Interviewer: The target is an HD domain-containing protein from unclassified Straboviridae, with the sequence: MNPLLAKALGHVEEIHKDDKYGENPYMYHINNVYRRVALGAFHVPDEILIKVCILALYHDAYEDHSNKVNLDWFAMTYGEDLKNSLLAISFNKGHETREEYYQRVEKDYYASFVKYHDAKENAFNCYVEGNTEREKYYQAIVERFENCALNVYAPT

The starting minibinder is: MKKKKKNKTKDEKKREKKKKYFKEYYFDENPDLKKLYKKQEEKAKKNGGGGSSKKPFKKSTRSRIIEELIEFFKEDGFDDLLE

Here is the predicted structure of the unmutated complex.
Amino acid sequence: MNPLLAKALGHVEEIHKDDKYGENPYMYHINNVYRRVALGAFHVPDEILIKVCILALYHDAYEDHSNKVNLDWFAMTYGEDLKNSLLAISFNKGHETREEYYQRVEKDYYASFVKYHDAKENAFNCYVEGNTEREKYYQAIVERFENCALNVYAPT
Amino acid sequence: MKKKKKNKTKDEKKREKKKKYFKEYYFDENPDLKKLYKKQEEKAKKNGGGGSSKKPFKKSTRSRIIEELIEFFKEDGFDDLLE
């Protein structure tokens, strides 16, 4: 495993160790989002692929456990750009609307790509569980973000 | 015959939905991934029967990610999708 990816995986396993996603350990959800992101970004340059995969692993860590994620350490370890993307993807409950959040996510290449795949994974889980209302909710998010991504805009 | 097999449980039905989805949306949409996995599996067979190459080469980031994804599928017990 890539050393940075291995570090990220071990860290988020510890952060989410007591969390659940339905009847599964939370890492079930994290790993599924990571898989989608890694495959979806498979053809981008290596540096971008590693960073977006790291963000996929961490995408709920700051939102759910902000006291367990030191932002200075995160930026020193993975870069300032990825710290900004972590903050972008982390919904600030009680302090912003969903629309304000989505507009922020849409402006960040890493965050929008990860959000798209997170929504796809959640929609799939709702489909498996037979939860049609929740599936429709997540599918609307999928549609919002499907044109945002690393592969739609050639970064320079 | 005494009760041999029950109908599929709720968990087995969910697992079948997941397996079908993985096939359709991971492997059918990403044919290069399945091809690379089969290549890696054939290398593993050779390593089990022979010595390693003398010339170390740096694995690409993508090759390592493919290995990690393959390991995740094996941990989920969906190995037969990779056949």

Designer: Every structure and binding outcome here comes from computation, not experiment.

Interviewer: What does K18V do in the binder's first helix?

Designer: Predicted binding is weaker. Lys18 rests against target Phe124 and Val128, and with valine the binder cannot be placed reliably. Valine may be too short. The starting design remains the current lead.

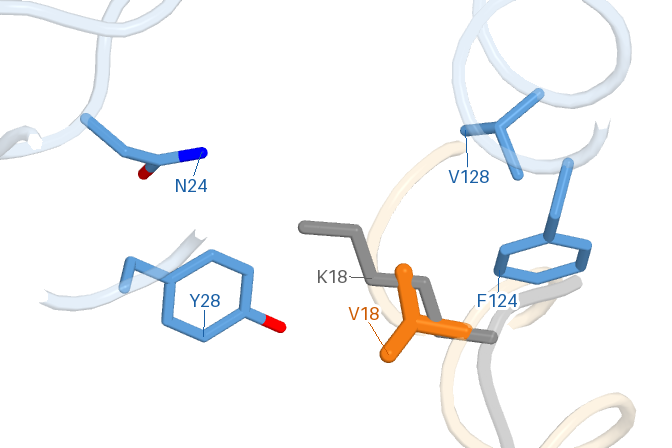
K18V, with the old side chain gray, the new one orange, and target Tyr28, Phe124 and Val128 blue. These views use one predicted model apiece and draw its polar contacts as dashes; the text follows the consensus of the predictions, so the two can differ.

Interviewer: And L69I, in helix 3?

Designer: That is a predicted gain, and it becomes the current lead. Both side chains lie against target Arg35 and Leu39, so the contacts don't explain the difference. Isoleucine's shape may simply fit better.

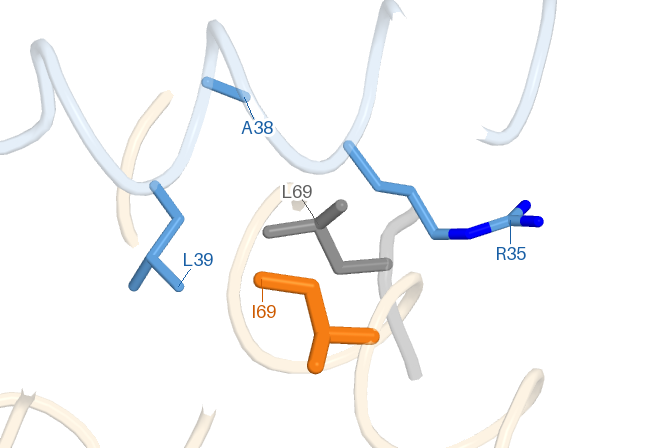
L69I beside target Arg35, Ala38 and Leu39.

Interviewer: What about adding K59R in a loop, with T61I and E68N in helix 3?

Designer: Predicted binding is much stronger, and all three carry forward. Thr61 only grazes target Leu5, Leu49 and Ile50, whereas isoleucine settles onto this hydrophobic patch. Asn68 trades glutamate's hydrogen bond to target Tyr34 for one to Arg35, and Arg59 brushes target Asn2. Binder Asp76 also gains a hydrogen bond to target Tyr28. Covering the patch plausibly helps, but no mutation is isolated.

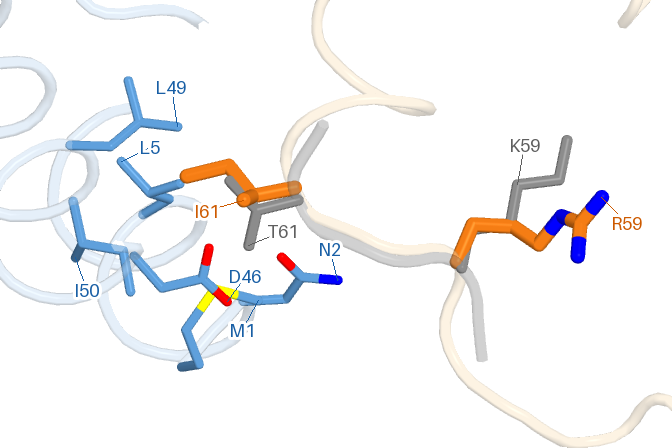
T61I and K59R with target Asn2, Leu5, Leu49 and Ile50.

Interviewer: How do I65A and I66L fare in helix 3?

Designer: They bring a large predicted loss and are dropped. Ile65 nestles among target Ala38, Phe42 and Leu49, while alanine scarcely reaches Tyr34 and Ala38. Leu66 keeps its contact with target Phe42, so the missing bulk at 65 is the likelier cause.

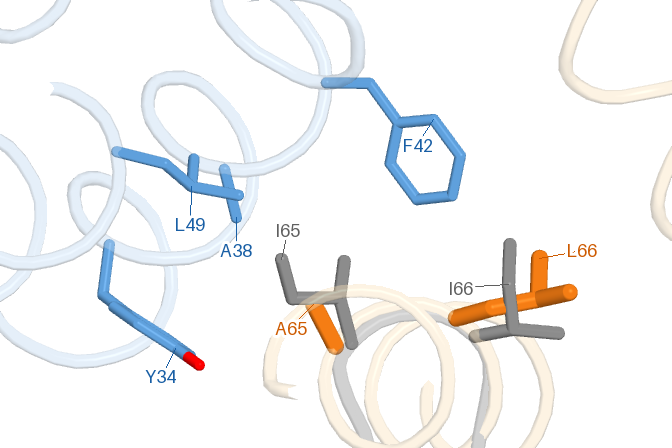
I65A and I66L with target Tyr34, Ala38, Phe42 and Leu49.

Interviewer: What if I69L restores the original leucine?

Designer: It is predicted to impair binding, so isoleucine stays. Ile69 leans on target Arg35, but leucine now only skims Arg35 and Leu39, and binder Phe72 loses contact with target Tyr28. The predictions thus prefer isoleucine in two backgrounds.

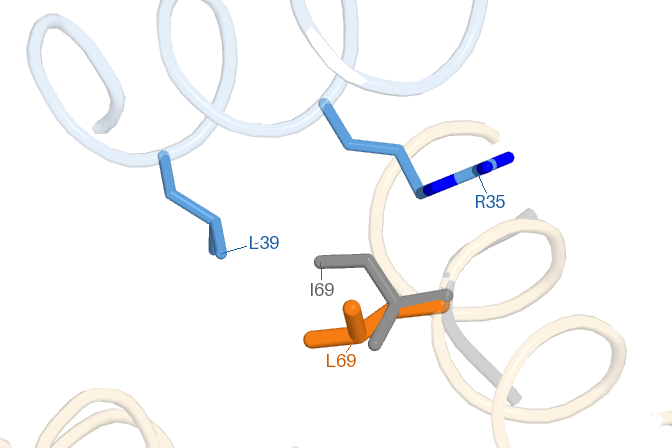
I69L beside target Arg35 and Leu39.

Interviewer: And K18I together with N68D?

Designer: Predicted binding is weaker, and neither is kept. Ile18 retains the contacts with target Phe124 and Val128 but gives up lysine's charge. Asp68 shifts its hydrogen bond and packing from target Arg35 to Tyr34, and binder Ile61 loses target Leu5. Either mutation could be responsible.

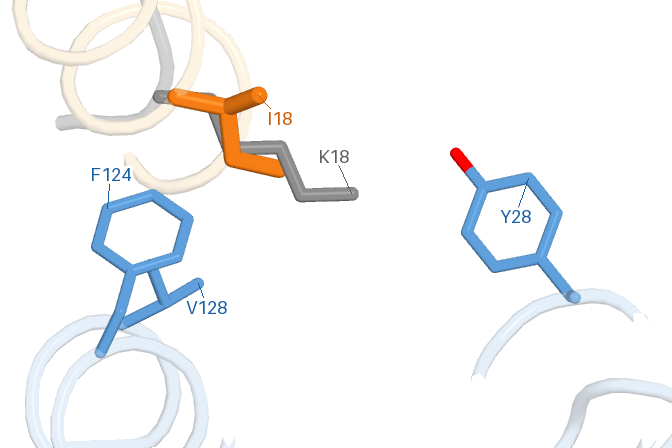
K18I with target Tyr28, Phe124 and Val128.

Interviewer: What happens with Y21H in helix 1, plus R62K and F72N in helix 3?

Designer: A predicted loss, so the current lead stands. Lys62 makes the same kinds of contact as arginine. His21 still hydrogen-bonds to target Arg36 but no longer lies against it. Asn72 gains a hydrogen bond to target Arg35 while losing phenylalanine's contact with Tyr28. Reduced aromatic surface may be the cost, though lysine isn't cleared.

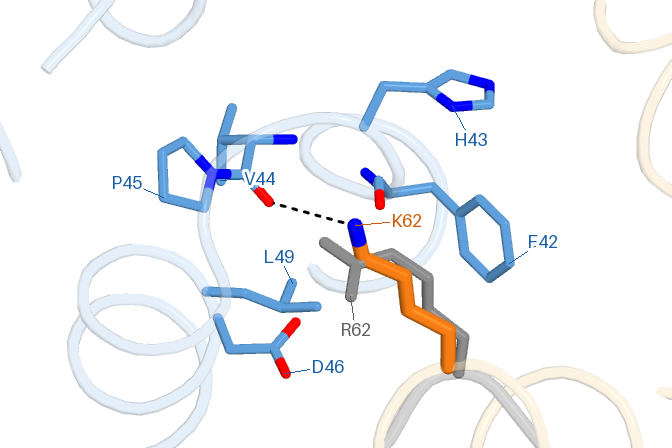
R62K with target Phe42, Val44, Asp46 and Leu49.

Interviewer: How about L36D in helix 2, with R59K and I69K?

Designer: Predicted binding is much weaker, and the design is set aside. No dependable binding arrangement emerges. In the current lead, Leu36 meets target Phe42 and Ile69 meets target Arg35. Charges probably suit these packing sites poorly, especially lysine beside arginine. R59K merely restores a peripheral starting residue.

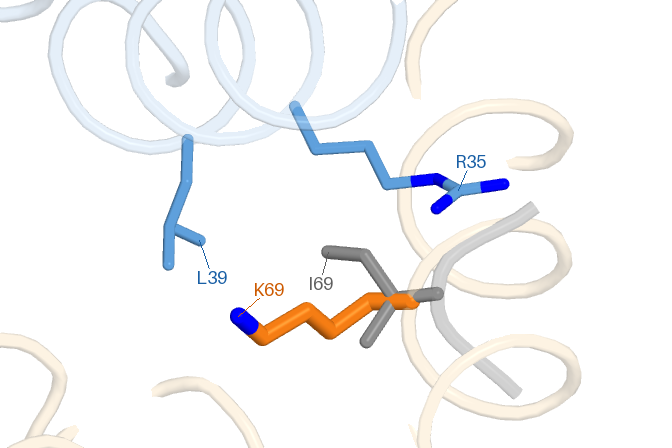
I69K with target Arg35 and Leu39.

Interviewer: What does the loop mutation P56D do?

Designer: Predicted binding is essentially unchanged. Neither proline nor aspartate makes lasting contact with the target, which likely explains it. The current lead keeps Pro56.

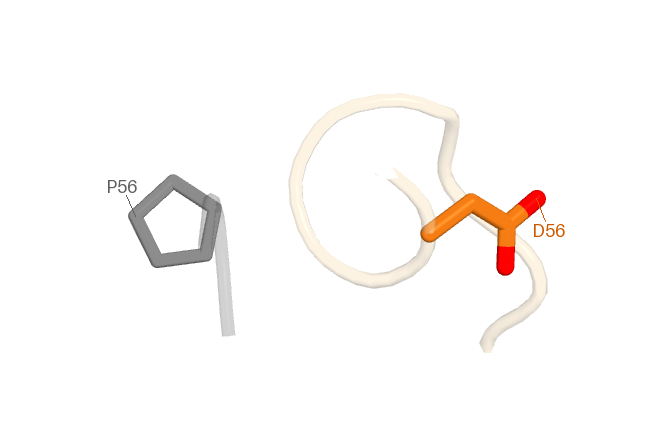
P56D, with the old binder overlaid on the new pose and no target residue near enough to draw.

Interviewer: And R62I paired with N68D?

Designer: The pair is predicted to impair binding sharply and is discarded. Arg62 hydrogen-bonds to the backbone of target Phe42 and Val44 and forms a salt bridge with Asp46. Isoleucine retains only the nonpolar contacts with target Phe42 and Leu49. Asp68 loses the hydrogen bond to target Arg35, the binder shifts, and its Ile65 and Ile66 come away from target Phe42.

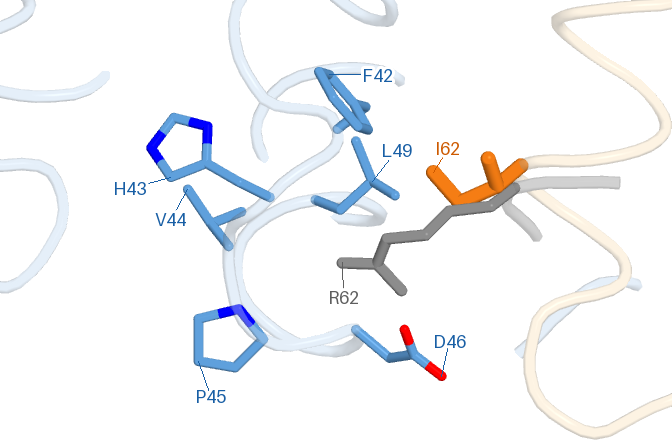
R62I with target Phe42, Val44, Asp46 and Leu49.

Interviewer: What about R62V alone?

Designer: That gives a large predicted loss, so Arg62 stays. The binder finds no convincing placement. This mutation isolates the position and suggests it needs a long, positively charged side chain, since valine can supply neither those backbone hydrogen bonds nor the salt bridge.

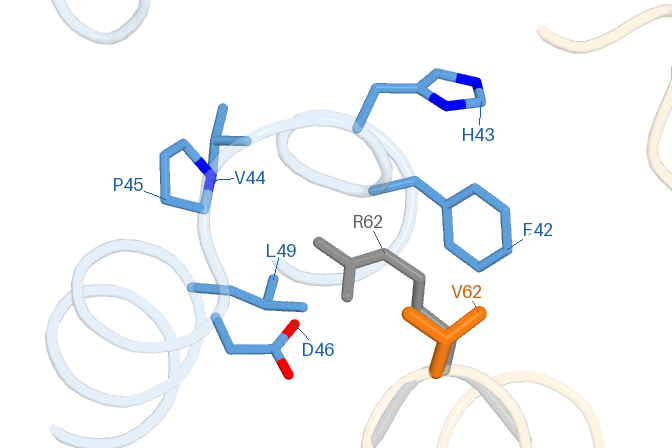
R62V with target Phe42, Val44, Asp46 and Leu49.

Interviewer: How do K14Y and Y21I do in helix 1?

Designer: Predicted binding is far weaker, and both are dropped. Tyr14 reaches target Tyr28 and Asn125 but forfeits lysine's salt bridge to Glu129. Ile21 keeps target Phe124 while losing both the hydrogen bond and the packing with Arg36. The new contacts apparently cannot make up for these.

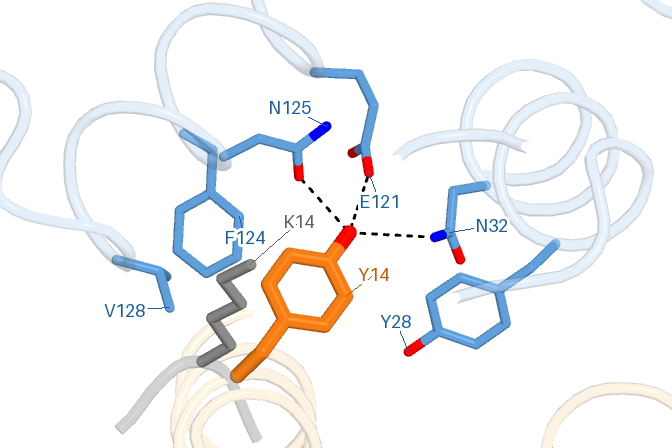
K14Y with target Tyr28, Asn125 and Val128, the old binder overlaid on the new pose.

Interviewer: And Y25E in helix 1 with D32E in helix 2?

Designer: They are predicted to improve binding, and this design becomes the current lead. Both positions actually lose contacts. Tyr25 lies against target Arg36, whereas Glu25 only grazes Lys120, and Glu32 gives up aspartate's hydrogen bond to target His43. Meanwhile binder Lys18 leaves target Val128 and gains a salt bridge to Glu121, a hydrogen bond to Asn125 and contact with Asn32. The benefit may therefore be indirect, and neither mutation can claim it alone.

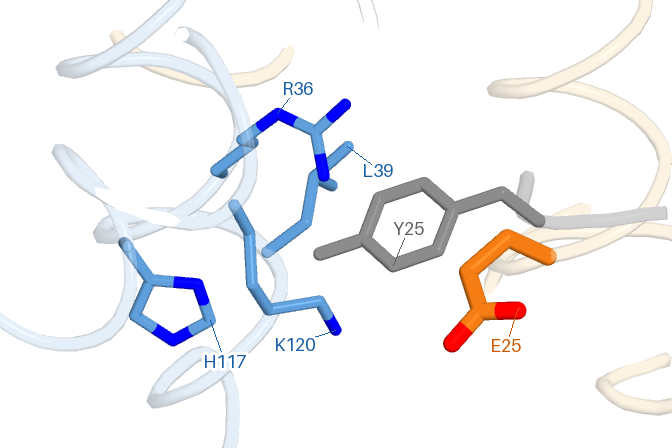
Y25E with target Arg36, Leu39, His117 and Lys120.

Interviewer: What comes of K14R with the loop mutation E75I?

Designer: A large predicted loss, and neither carries forward. Local contacts don't explain it: Arg14 keeps the salt bridge to target Glu129, and position 75 has no steady partner either way. However, binder Lys18 loses its links to target Asn32, Glu121 and Asn125, which may contribute.

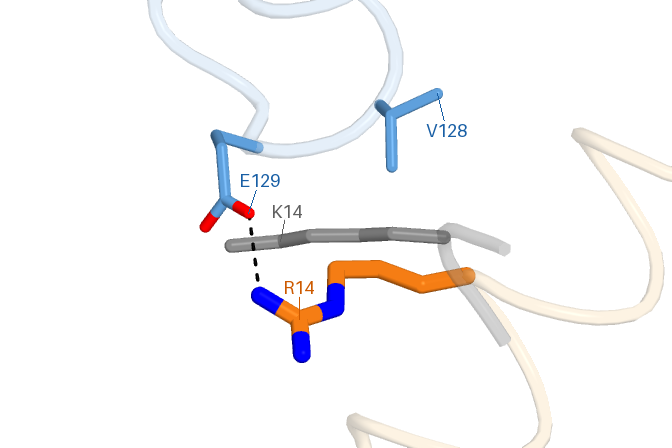
K14R with target Val128 and Glu129, the old binder overlaid on the new pose.

Interviewer: How about K5Y and P56D in loops, together with F72E?

Designer: Predicted binding is much weaker, leaving the current lead in place. Neither new loop residue engages the target. Glu72 replaces phenylalanine's packing against target Arg35 with a salt bridge, but the binder shifts and its Lys18 loses target Glu121. Since P56D was neutral earlier, F72E is my main suspect: a charge pair need not replace a broad ring.

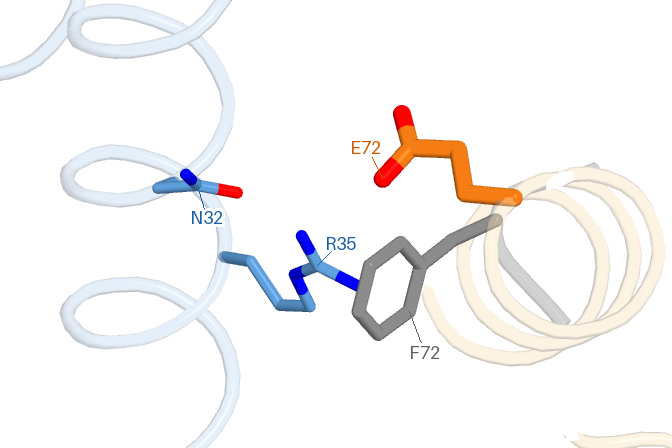
F72E beside target Asn32 and Arg35.

Interviewer: And F22E in helix 1, with I66M and I69M?

Designer: These are predicted to impair binding severely and are not kept. The complex cannot be modelled with confidence. Phe22 ordinarily covers target Arg35, Arg36 and Leu39, Ile66 meets target Phe42, and Ile69 meets target Arg35 and Leu39. A charge and two flexible methionines may loosen this packing, though their effects can't be separated.

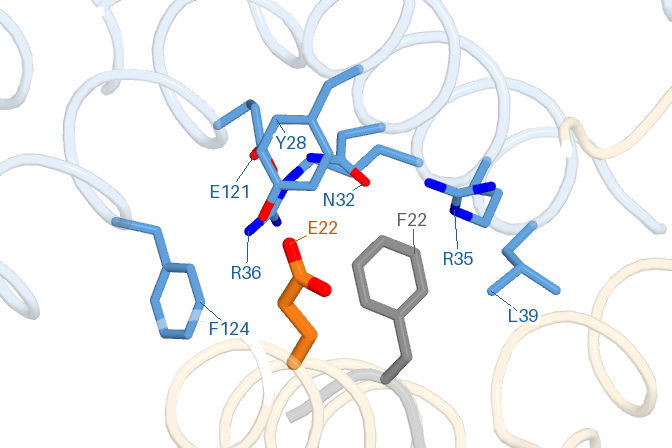
F22E with target Arg35, Arg36, Leu39 and Phe124.

Interviewer: Which design is best overall?

Designer: The one carrying Y25E, D32E, K59R, T61I, E68N and L69I, with a confidently modelled interface and much stronger predicted binding than the start. Its sequence is: MKKKKKNKTKDEKKREKKKKYFKEEYFDENPELKKLYKKQEEKAKKNGGGGSSKKPFKRSIRSRIIENIIEFFKEDGFDDLLE

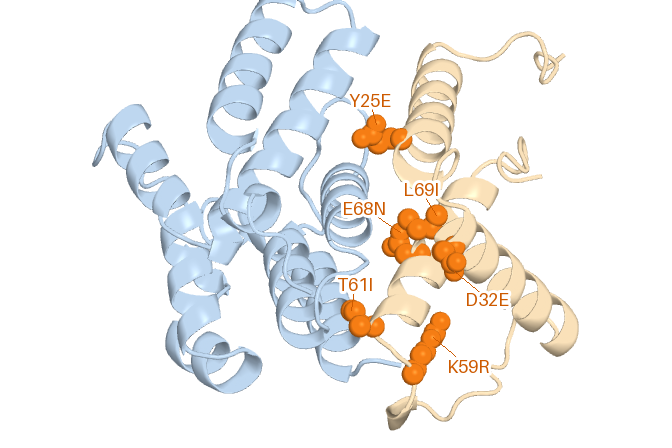
The final complex, with the target pale blue, the binder pale orange and side chains that differ from the start as orange spheres.

Interviewer: What does this target want from a binder?

Designer: The predictions favor hydrophobic cover for target Ala38, Leu39, Phe42, Leu49 and Ile50. Binder isoleucines at 61, 65, 66 and 69 supply much of it, helped by Phe22 and Leu36, and isoleucine outperforms leucine at 69. Beside that patch, they favor Arg62, which reaches target Asp46 and the neighboring loop backbone.

Around target Arg35 and Arg36, the preferred designs hold the aromatic Tyr21, Phe22 and Phe72, with Asn68 for hydrogen bonding. Binder Lys14 and Lys18 pair with target Glu129 and Glu121, respectively.

The predictions disfavor branched nonpolar residues at 18 and 62, a small residue at 65, and charges at the packing positions 22, 36, 69 and 72. Single mutations support lysine at 18, arginine at 62 and isoleucine at 69. The rest is inferred from contacts and combined mutations, and is less certain.